User: The target is an HTH luxR-type domain-containing protein from Actinomycetes.

Target sequence: MTESTANGLPEEQRCVLVLMARYDDHVIARRLGISVTTVRRRIKAVYALLGVDNRFAAGVAVAKRGWL

Starting antibody Fv, numbered sequentially along each chain (H: heavy, L: light): VH: EVQLQQSGAELVKPGASVKLSCKASGYTFTNHDMHWVKQRPGRGLEWIGRINAGTGNTKYNLKFKSKATLTVDKPSSTAYMQLSSLTSEDSAVYYCARRGDGIYDFRYYWGQGTTLTVSS VL: QAVVTQESALTTSPGETVTLTCRSSTGAAADDYLTNWVQEKPRHLFTGLIGGKIPDVPGVPARFSGSLIGNKAALTITGAQTEDEAIYFCALYYNDERVFGGGTKLTVL

Here is the predicted structure of the unmutated complex.
Amino acid sequence: MTESTANGLPEEQRCVLVLMARYDDHVIARRLGISVTTVRRRIKAVYALLGVDNRFAAGVAVAKRGWL
Amino acid sequence: EVQLQQSGAELVKPGASVKLSCKASGYTFTNHDMHWVKQRPGRGLEWIGRINAGTGNTKYNLKFKSKATLTVDKPSSTAYMQLSSLTSEDSAVYYCARRGDGIYDFRYYWGQGTTLTVSS
Amino acid sequence: QAVVTQESALTTSPGETVTLTCRSSTGAAADDYLTNWVQEKPRHLFTGLIGGKIPDVPGVPARFSGSLIGNKAALTITGAQTEDEAIYFCALYYNDERVFGGGTKLTVL
């Protein structure tokens, strides 16, 4: 077990993070069965945790942390 | 190696409560959620809820919110599920399970299950 | 609420390819990122097989693969073996809950 995984990331944020690589917010909302507003709030929390402000930067941050 | 060792079978009367345990080893207990699942014959699997072993935060399936209470004891690396106001519908095998480490790894490590029989 | 549907039973023979499917009643498609497959063998032995997009999973035989076929999640066993006789559950994440299918009993004769 290593600290290079997404340990400590809340379950709801982890689920959104996984889908952000492939889908826009409306698709994510449909796939998860939650509102778009909720999706956007969780994405914002993911950005805050990663210290980024967009999806591309989030992808780079995840890769640099070895979370993949 | 991740291992989840669950408590032994329970035979209880309707109306009672029971507390099932799941002792974890082989990983940092406080870094992961612990999930609980119910299995009845012919009824498949039902997710009961999860507890973050580090924070104590819980999320429950609404069907089980008034039935199950999830807790942890960090020093012993043990998760607990208390089931209250037992009825025959609570007779089942109950599992604890932990998800894999990677962000894309949604596989689970499973305990061996605890059989609960509620009999009048 | 979401109901996940699987074939109740399938029969195959050693060496054959068999595909198990998993569909949501709400029309929400299974997603190969969040869908996982669990094998149950006798004495309640549960093994996670496929979880998200992770090829070549350590400890899982290469003959198991996961995919999407239309709006269904699929588990394919290429070259089934007698030890693959088991019950297979799929699981989705929906409305902040885990939702399991009813399980498919696979018989290998």
């Amino acid at each position: 077990m290593t600290e290079s995984t997404a340990n400590g990331l809340p379950e709801e944020q982890r689920c959104v993070l996984v889908l952000m690589a492939r889908y826009d917010d409306h698709v994510i909302a449909r796939r998860l069965g939650i509102s778009v507003t909720t999706v956007r709030r969780r994405i914002k929390a993911v950005y805050a945790l990663l210290g980024v402000d967009n999806r591309f930067a989030a992808g780079v941050a995840v890769a640099k942390r070895g979370w993949l | 190696e991740v291992q989840l060792q669950q408590s032994g079978a329970e035979l209880v009367k309707p109306g009672a409560s029971v507390k099932l345990s799941c002792k974890a080893s082989g990983y940092t207990f406080t870094n992961h959620d612990m999930h609980w699942v119910k299995q009845r014959p012919g009824r498949g699997l039902e997710w009961i809820g999860r507890i973050n072993a580090g924070t104590g935060n819980t999320k429950y399936n609404l069907k089980f919110k008034s039935k199950a209470t999830l807790t942890v004891d960090k020093p012993s690396s043990t998760a607990y599920m208390q089931l209250s106001s037992l009825t025959s519908e609570d007779s089942a095998v109950y599992y604890c399970a932990r998800r894999g480490d990677g962000i894309y790894d949604f596989r689970y490590y499973w305990g061996q299950g605890t059989t609960l029989t509620v009999s009048s | 609420q979401a109901v996940v549907t699987q074939e109740s039973a399938l029969t195959t023979s050693p060496g054959e390819t068999v595909t198990l499917t998993c569909r949501s009643s709400t029309g929400a498609a299974a997603d190969d990122y969040l869908t996982n497959w669990v094998q149950e063998k006798p004495r309640h032995l549960f093994t996670g097989l496929i979880g998200g997009k992770i090829p070549d999973v350590p400890g899982v035989p290469a003959r198991f693969s996961g995919s999407l076929i239309g709006n269904k999640a699929a588990l394919t066993i290429t070259g089934a073996q007698t030890e693959d006789e088991a019950i297979y559950f799929c699981a989705l994440y929906y409305n902040d809950e885990r939702v399991f299918g009813g399980g498919t009993k696979l018989t290998v004769l």

All structures and effects here come from prediction, with nothing measured in a lab.

What do H:D101L and L:L34M do?

Expert: This mutant scores about level with the starting design, which stays the incumbent. In CDR-H3, H:Leu101 gives up the aspartate's contact with target Thr5 and only grazes Ala6. In CDR-L1, H-chain changes aside, L:Met34 keeps the leucine's packing against target Cys15 and Leu19 and adds Leu32, suggesting that this greasy patch accepts either side chain.

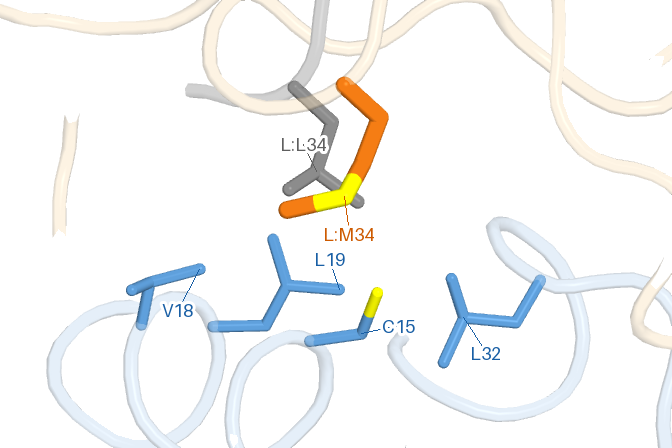
L:L34M beside target Cys15, Val18, Leu19 and Leu32, with the old side chain gray, the new orange and the target blue. These views use one predicted model apiece and draw its polar contacts as dashes; some don't hold up in repeat predictions, and the text doesn't count them.

User: What about H:G102K, H:F106L and L:A30V?

Expert: Together they are predicted to strengthen binding, and all carry forward in the new incumbent. H:Lys102 keeps the glycine's backbone hydrogen bond to target Arg14, adds one to the Gly66 backbone, and lies against Trp67 and Leu68. H:Leu106 trades target Cys15 for Arg14 while keeping Val18, and L:Val30 just reaches Arg31. The lysine's extra reach may help, but no edit is tested alone.

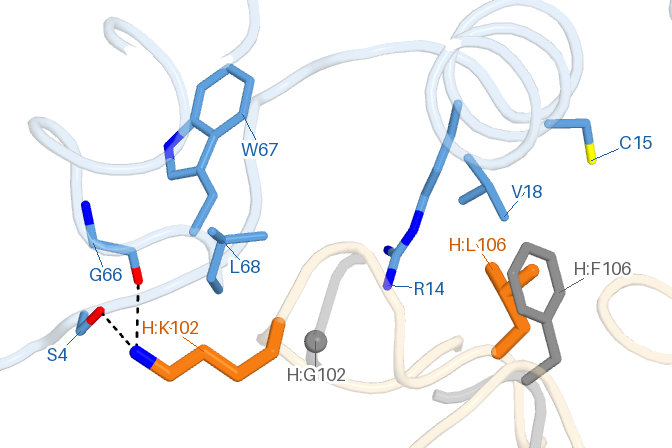
H:G102K and H:F106L with target Arg14, Val18, Gly66, Trp67 and Leu68.

User: And H:I103R, L:D32Y and L:Y93F?

Expert: The mutant scores far below the incumbent, and the pose shifts. H:Ile103 rests against target Arg14, Leu17 and Trp67, whereas arginine reaches only Leu68, plausibly because its charge suits that largely hydrophobic site poorly. L:Tyr32 loses the salt bridge to target Arg22. In CDR-L3, L:Phe93 keeps target Cys15 and Leu32 and adds Glu11 and Glu12.

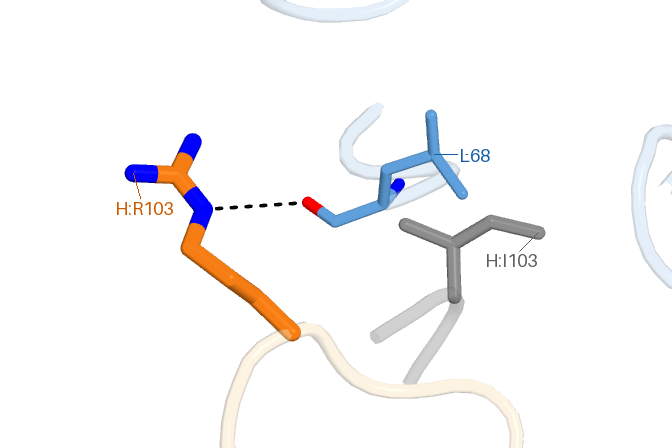
H:I103R near target Leu68, with the old binder overlaid on the new pose.

User: How do H:I103L and L:A28D fare?

Expert: This pair scores above the incumbent and replaces it. H:Leu103 preserves the backbone hydrogen bonds to target Arg14 and Trp67, while its packing moves from Arg14 to Val18, still including Leu17 and Trp67. L:Asp28 forms a salt bridge with target Arg30, where alanine has no steady contact. Either edit could supply the gain.

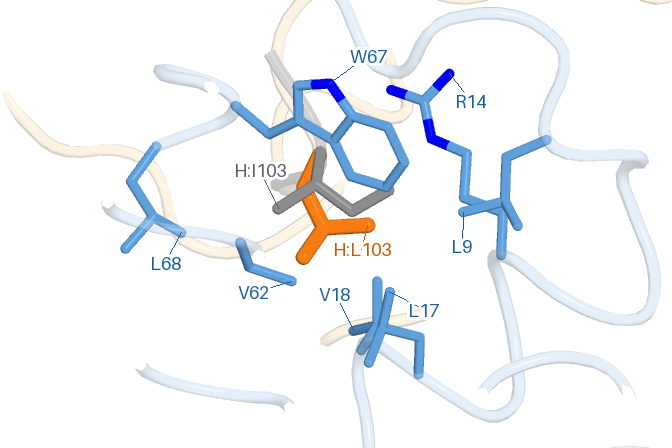
H:I103L among target Arg14, Leu17, Val18 and Trp67.

User: What happens with L:L34P and L:D96S?

Expert: They are predicted to weaken binding greatly. L:Leu34 nestles against target Cys15, Val18, Leu19 and Leu32, and proline loses that whole patch, perhaps also distorting the loop. Neutral L:Ser96 cannot keep the aspartate's salt bridge to target Arg42.

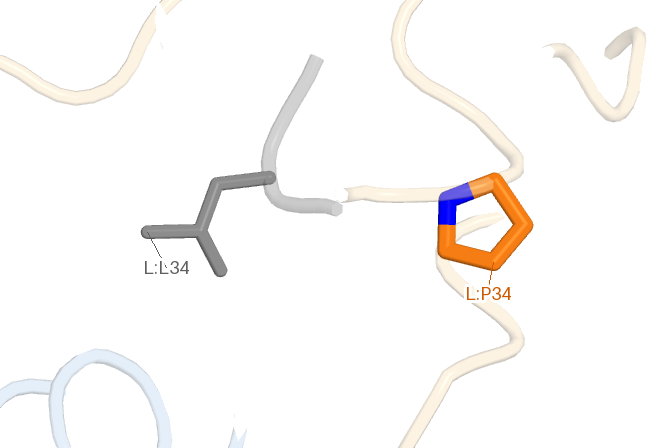
L:L34P, with the old binder overlaid on the new pose and no target residue close enough to draw.

User: And H:D101T with L:D28N?

Expert: Predicted binding is essentially unchanged, so the incumbent stays. H:Thr101 swaps a backbone hydrogen bond to target Ala6 for bonds to Ser4 and Thr5. L:Asn28 loses the salt bridge to target Arg30, which suggests that it is dispensable, unless the threonine compensates.

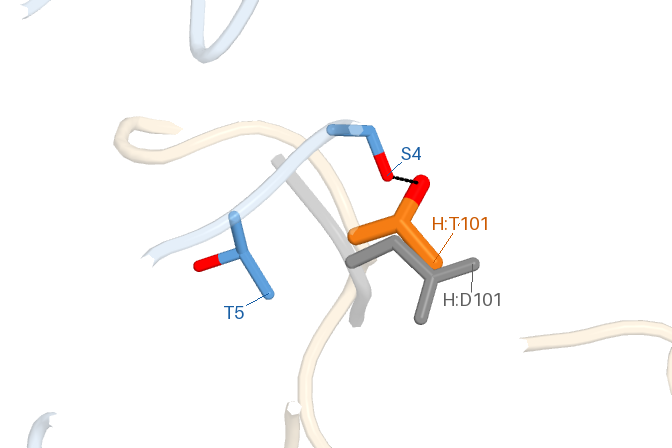
H:D101T beside target Ser4 and Thr5.

User: What of L:Y33F, L:Y93F and L:Y94N?

Expert: These score below the incumbent. Both phenylalanines keep the tyrosines' contacts, L:Phe33 with target Val18 and Arg22, and L:Phe93 with Cys15 and Leu32. L:Asn94 only skims target Gly33, where the tyrosine ring packs. That is the visible loss, though the missing hydroxyls may matter too.

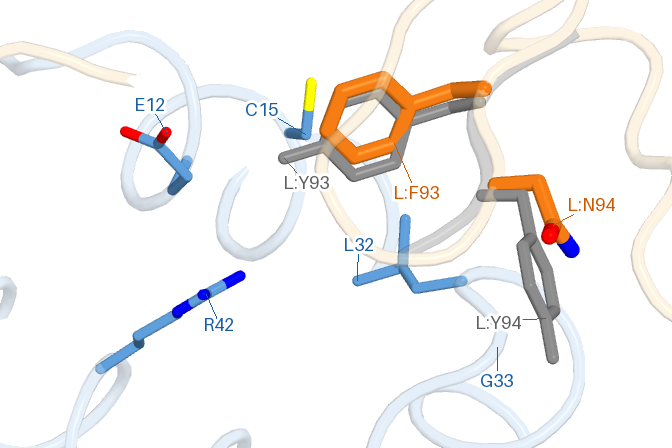
L:Y93F and L:Y94N near target Cys15, Leu32 and Gly33.

User: How about H:H35R and L:Y33E?

Expert: The pair is predicted to weaken binding. H:Arg35, in CDR-H1, turns the histidine's hydrogen bond with target Glu11 into a salt bridge. L:Glu33 makes another with target Arg22 but gives up Val18, and H:Asn31 loses contacts with Asn7 and Gly8. The new charge pairs apparently cannot repay these losses.

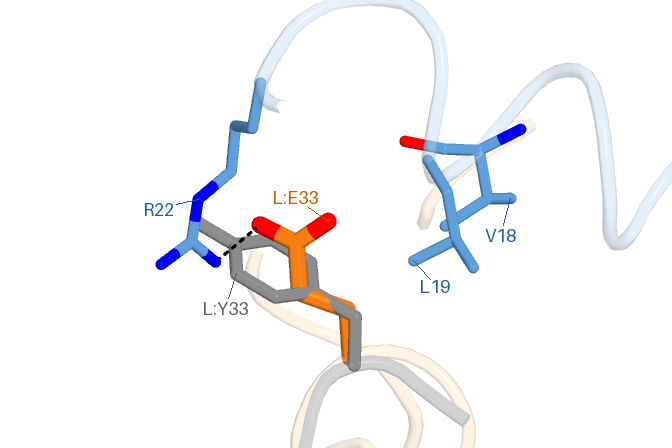
L:Y33E with target Val18, Leu19 and Arg22.

User: What do H:N57K, H:Y104F and H:L106F do?

Expert: They score lower than the incumbent. Neither residue at H:57 steadily touches the target. Lacking a hydroxyl, H:Phe104 loses the hydrogen bond to the target's Val18 backbone, though it still packs there. H:Phe106 adds target Cys15 and Val18, while H:His35 loses its packing on Glu11, so extra bulk may unsettle neighbors.

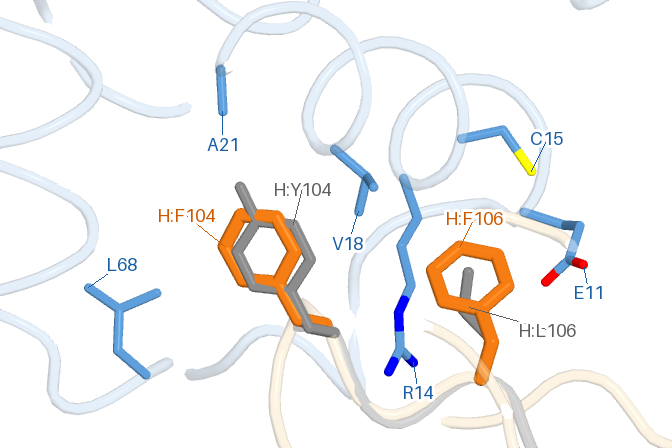
H:Y104F and H:L106F with target Arg14, Cys15, Val18, Ala21 and Leu68.

User: And H:N31D, H:R99I and H:L103F?

Expert: Binding is predicted to weaken sharply, in a different pose. H:Asp31 loses the hydrogen bonds to target Asn7 and Gly8, and H:Ile99 cannot replace the arginine's salt bridge to Glu11. H:Phe103 leaves target Leu17 and Trp67 for Glu11, Arg14 and Cys15, keeping Val18. With the whole binder moved, the cause is hard to assign.

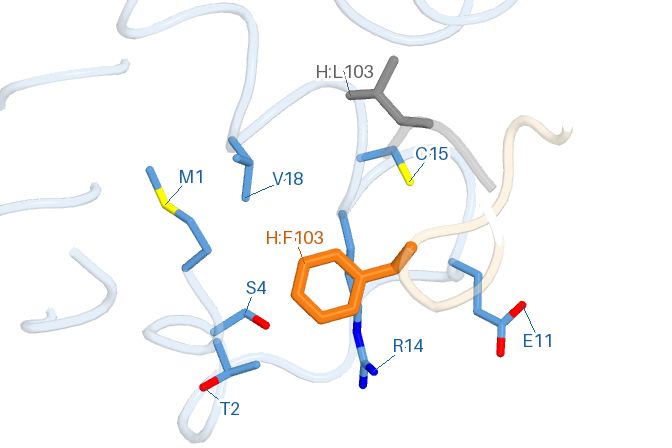
H:L103F near target Glu11, Arg14, Cys15 and Val18, with the old binder overlaid on the new pose.

User: What about H:N52T, H:G100K and H:Y104N?

Expert: This mutant falls far below the incumbent. H:Thr52, in CDR-H2, loses only a faint touch on target Pro10, and H:Lys100 keeps the backbone hydrogen bond to Arg14. The clearest loss is at H:Asn104, seemingly too short to match the tyrosine's packing on target Val18 and Leu68 or its hydrogen bond.

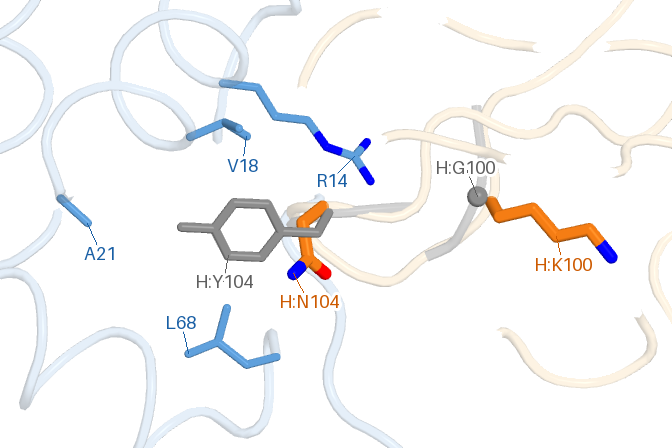
H:Y104N and H:G100K with target Arg14, Val18, Ala21 and Leu68.

User: How do H:D33I, H:L106Y and L:V30E fare?

Expert: A large weakening of binding is predicted. H:Ile33 removes a like charge beside target Glu11 and packs against Pro10, but forfeits the hydrogen bond to the Glu11 backbone. H:Tyr106 moves from target Arg14 to Val18. L:Glu30, like the valine, only brushes target Arg31, forming no salt bridge.

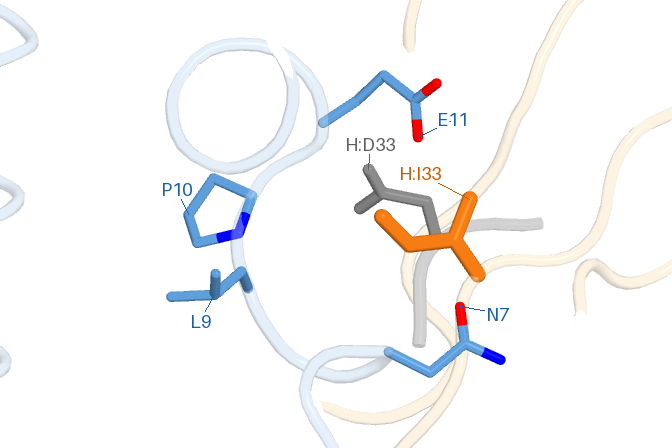
H:D33I beside target Asn7, Leu9, Pro10 and Glu11.

User: And H:K102S, H:L103R and L:Y93R?

Expert: They score well below the incumbent, a large drop. H:Ser102 loses all the lysine's steady contacts, and H:Arg103 again abandons target Leu17 and Trp67 for Leu68. L:Arg93 gains a salt bridge to target Glu11 but loses Leu32. The weakened grip of CDR-H3 probably outweighs that new pairing.

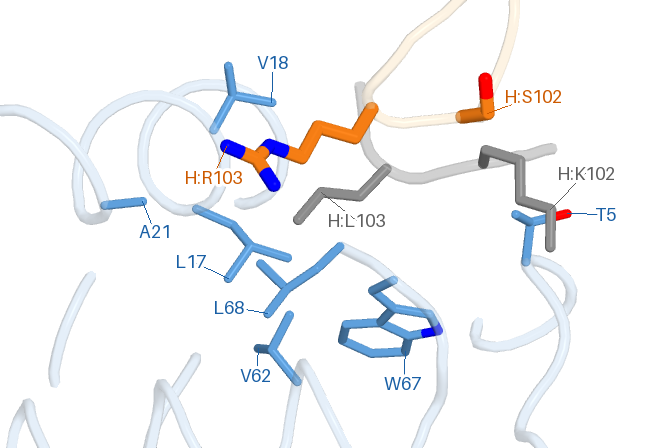
H:L103R and H:K102S with target Leu17, Val18, Trp67 and Leu68.

User: What happens with H:L106I, L:L34V and L:Y93H?

Expert: The mutant is predicted to bind more weakly. H:Ile106 hardly reaches target Arg14, against which leucine packs. The shorter L:Val34 keeps target Cys15 and Leu32 but loses Val18 and Leu19, while L:His93 retains the tyrosine's contacts. Side-chain length and branching appear to matter here.

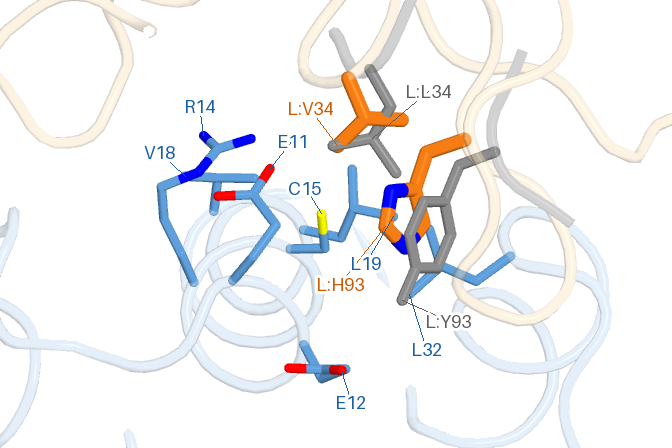
L:L34V and L:Y93H near target Cys15, Val18, Leu19 and Leu32.

User: What of L:Y93L, L:Y94W and L:D96T?

Expert: These score below the incumbent, and each loses a CDR-L3 contact. L:Leu93 keeps target Cys15 but not Leu32, and L:Trp94, despite its size, no longer sits against Gly33. L:Thr96 exchanges the salt bridge to target Arg42 for packing on Glu12.

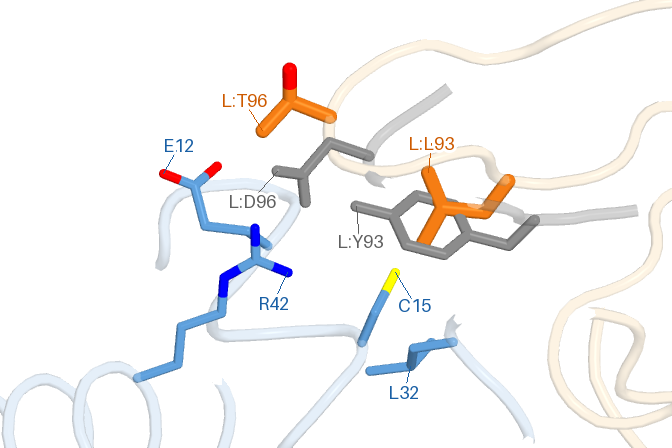
L:Y93L and L:D96T with target Glu12, Cys15, Leu32 and Arg42.

User: How about H:N31Q, H:D105E and L:Y33W?

Expert: They are predicted to weaken binding. H:Gln31 loses the hydrogen bonds to target Asn7 and Gly8, and H:Glu105 loses the backbone bond to Arg14. L:Trp33 still covers target Val18 and Arg22. An extra methylene may be enough to disturb these polar sites.

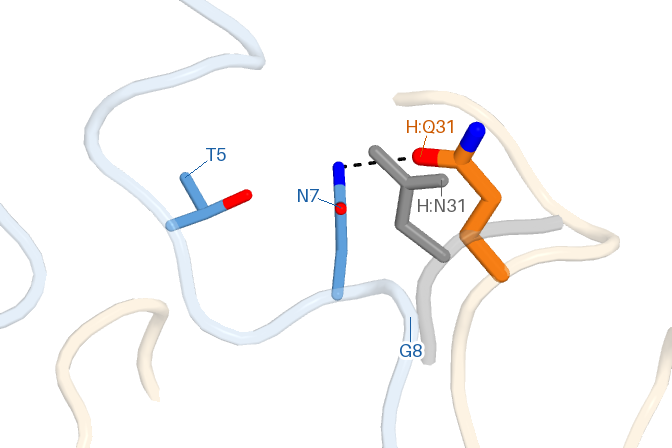
H:N31Q near target Thr5, Asn7 and Gly8.

User: And H:T55N, H:L106F and L:A29G?

Expert: This mutant scores lower than the incumbent. H:55 has no steady target contact either way, and L:Gly29 gains a backbone hydrogen bond with target Arg30. H:Phe106 leaves target Arg14 for Val18, and H:Asp33 and H:His35 each lose a contact with Glu11, again hinting that a ring at H:106 disturbs its surroundings.

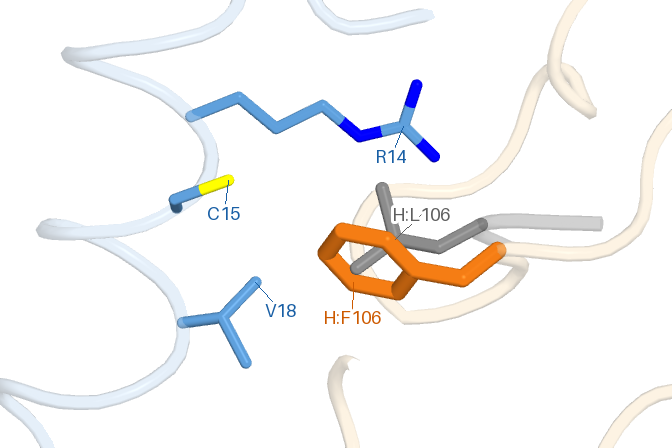
H:L106F beside target Arg14, Cys15 and Val18.

User: Which design is best overall?

Expert: The incumbent, carrying H:G102K, H:I103L, H:F106L, L:A28D and L:A30V, scores far above the start and has a confidently predicted interface.

Its sequence: VH: EVQLQQSGAELVKPGASVKLSCKASGYTFTNHDMHWVKQRPGRGLEWIGRINAGTGNTKYNLKFKSKATLTVDKPSSTAYMQLSSLTSEDSAVYYCARRGDKLYDLRYYWGQGTTLTVSS VL: QAVVTQESALTTSPGETVTLTCRSSTGDAVDDYLTNWVQEKPRHLFTGLIGGKIPDVPGVPARFSGSLIGNKAALTITGAQTEDEAIYFCALYYNDERVFGGGTKLTVL

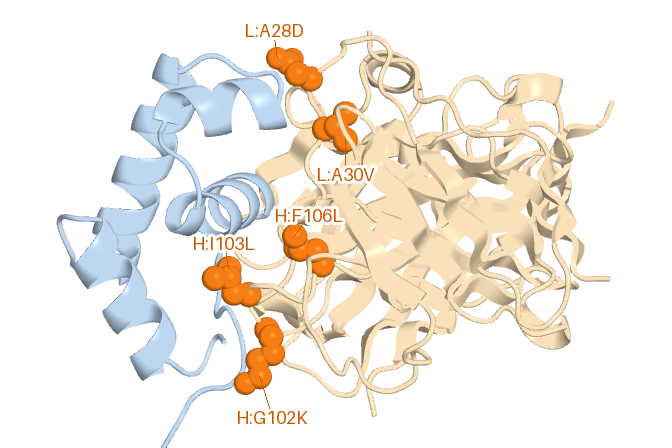
The final complex, with the target pale blue, the binder pale orange and the changed side chains as orange spheres.

User: What does this target want from a binder?

Expert: The predictions favor close hydrophobic packing bordered by well-placed polar groups, though grouped edits make each preference an inference. CDR-H3 carries much of the interface, with backbone hydrogen bonds to target Arg14. It does best with lysine at H:102 reaching target Gly66 and Leu68, leucine at H:103 against Leu17, Val18 and Trp67, tyrosine at H:104 on Val18, and leucine at H:106 against Arg14.

The light chain needs a long hydrophobic residue at L:34, leucine or methionine, over target Cys15, Leu19 and Leu32, and does best with tyrosines at L:33, L:93 and L:94. The favored polar pairings are H:Asn31 with target Asn7 and Gly8; H:Asp33, H:His35 and H:Arg99 with Glu11; and L:Asp32 and L:Asp96 with Arg22 and Arg42, respectively. H:101 and L:28 look more tolerant.

The predictions argue against arginine or phenylalanine at H:103, rings at H:106, short side chains at H:104 or L:34, and trading established packing for a new salt bridge.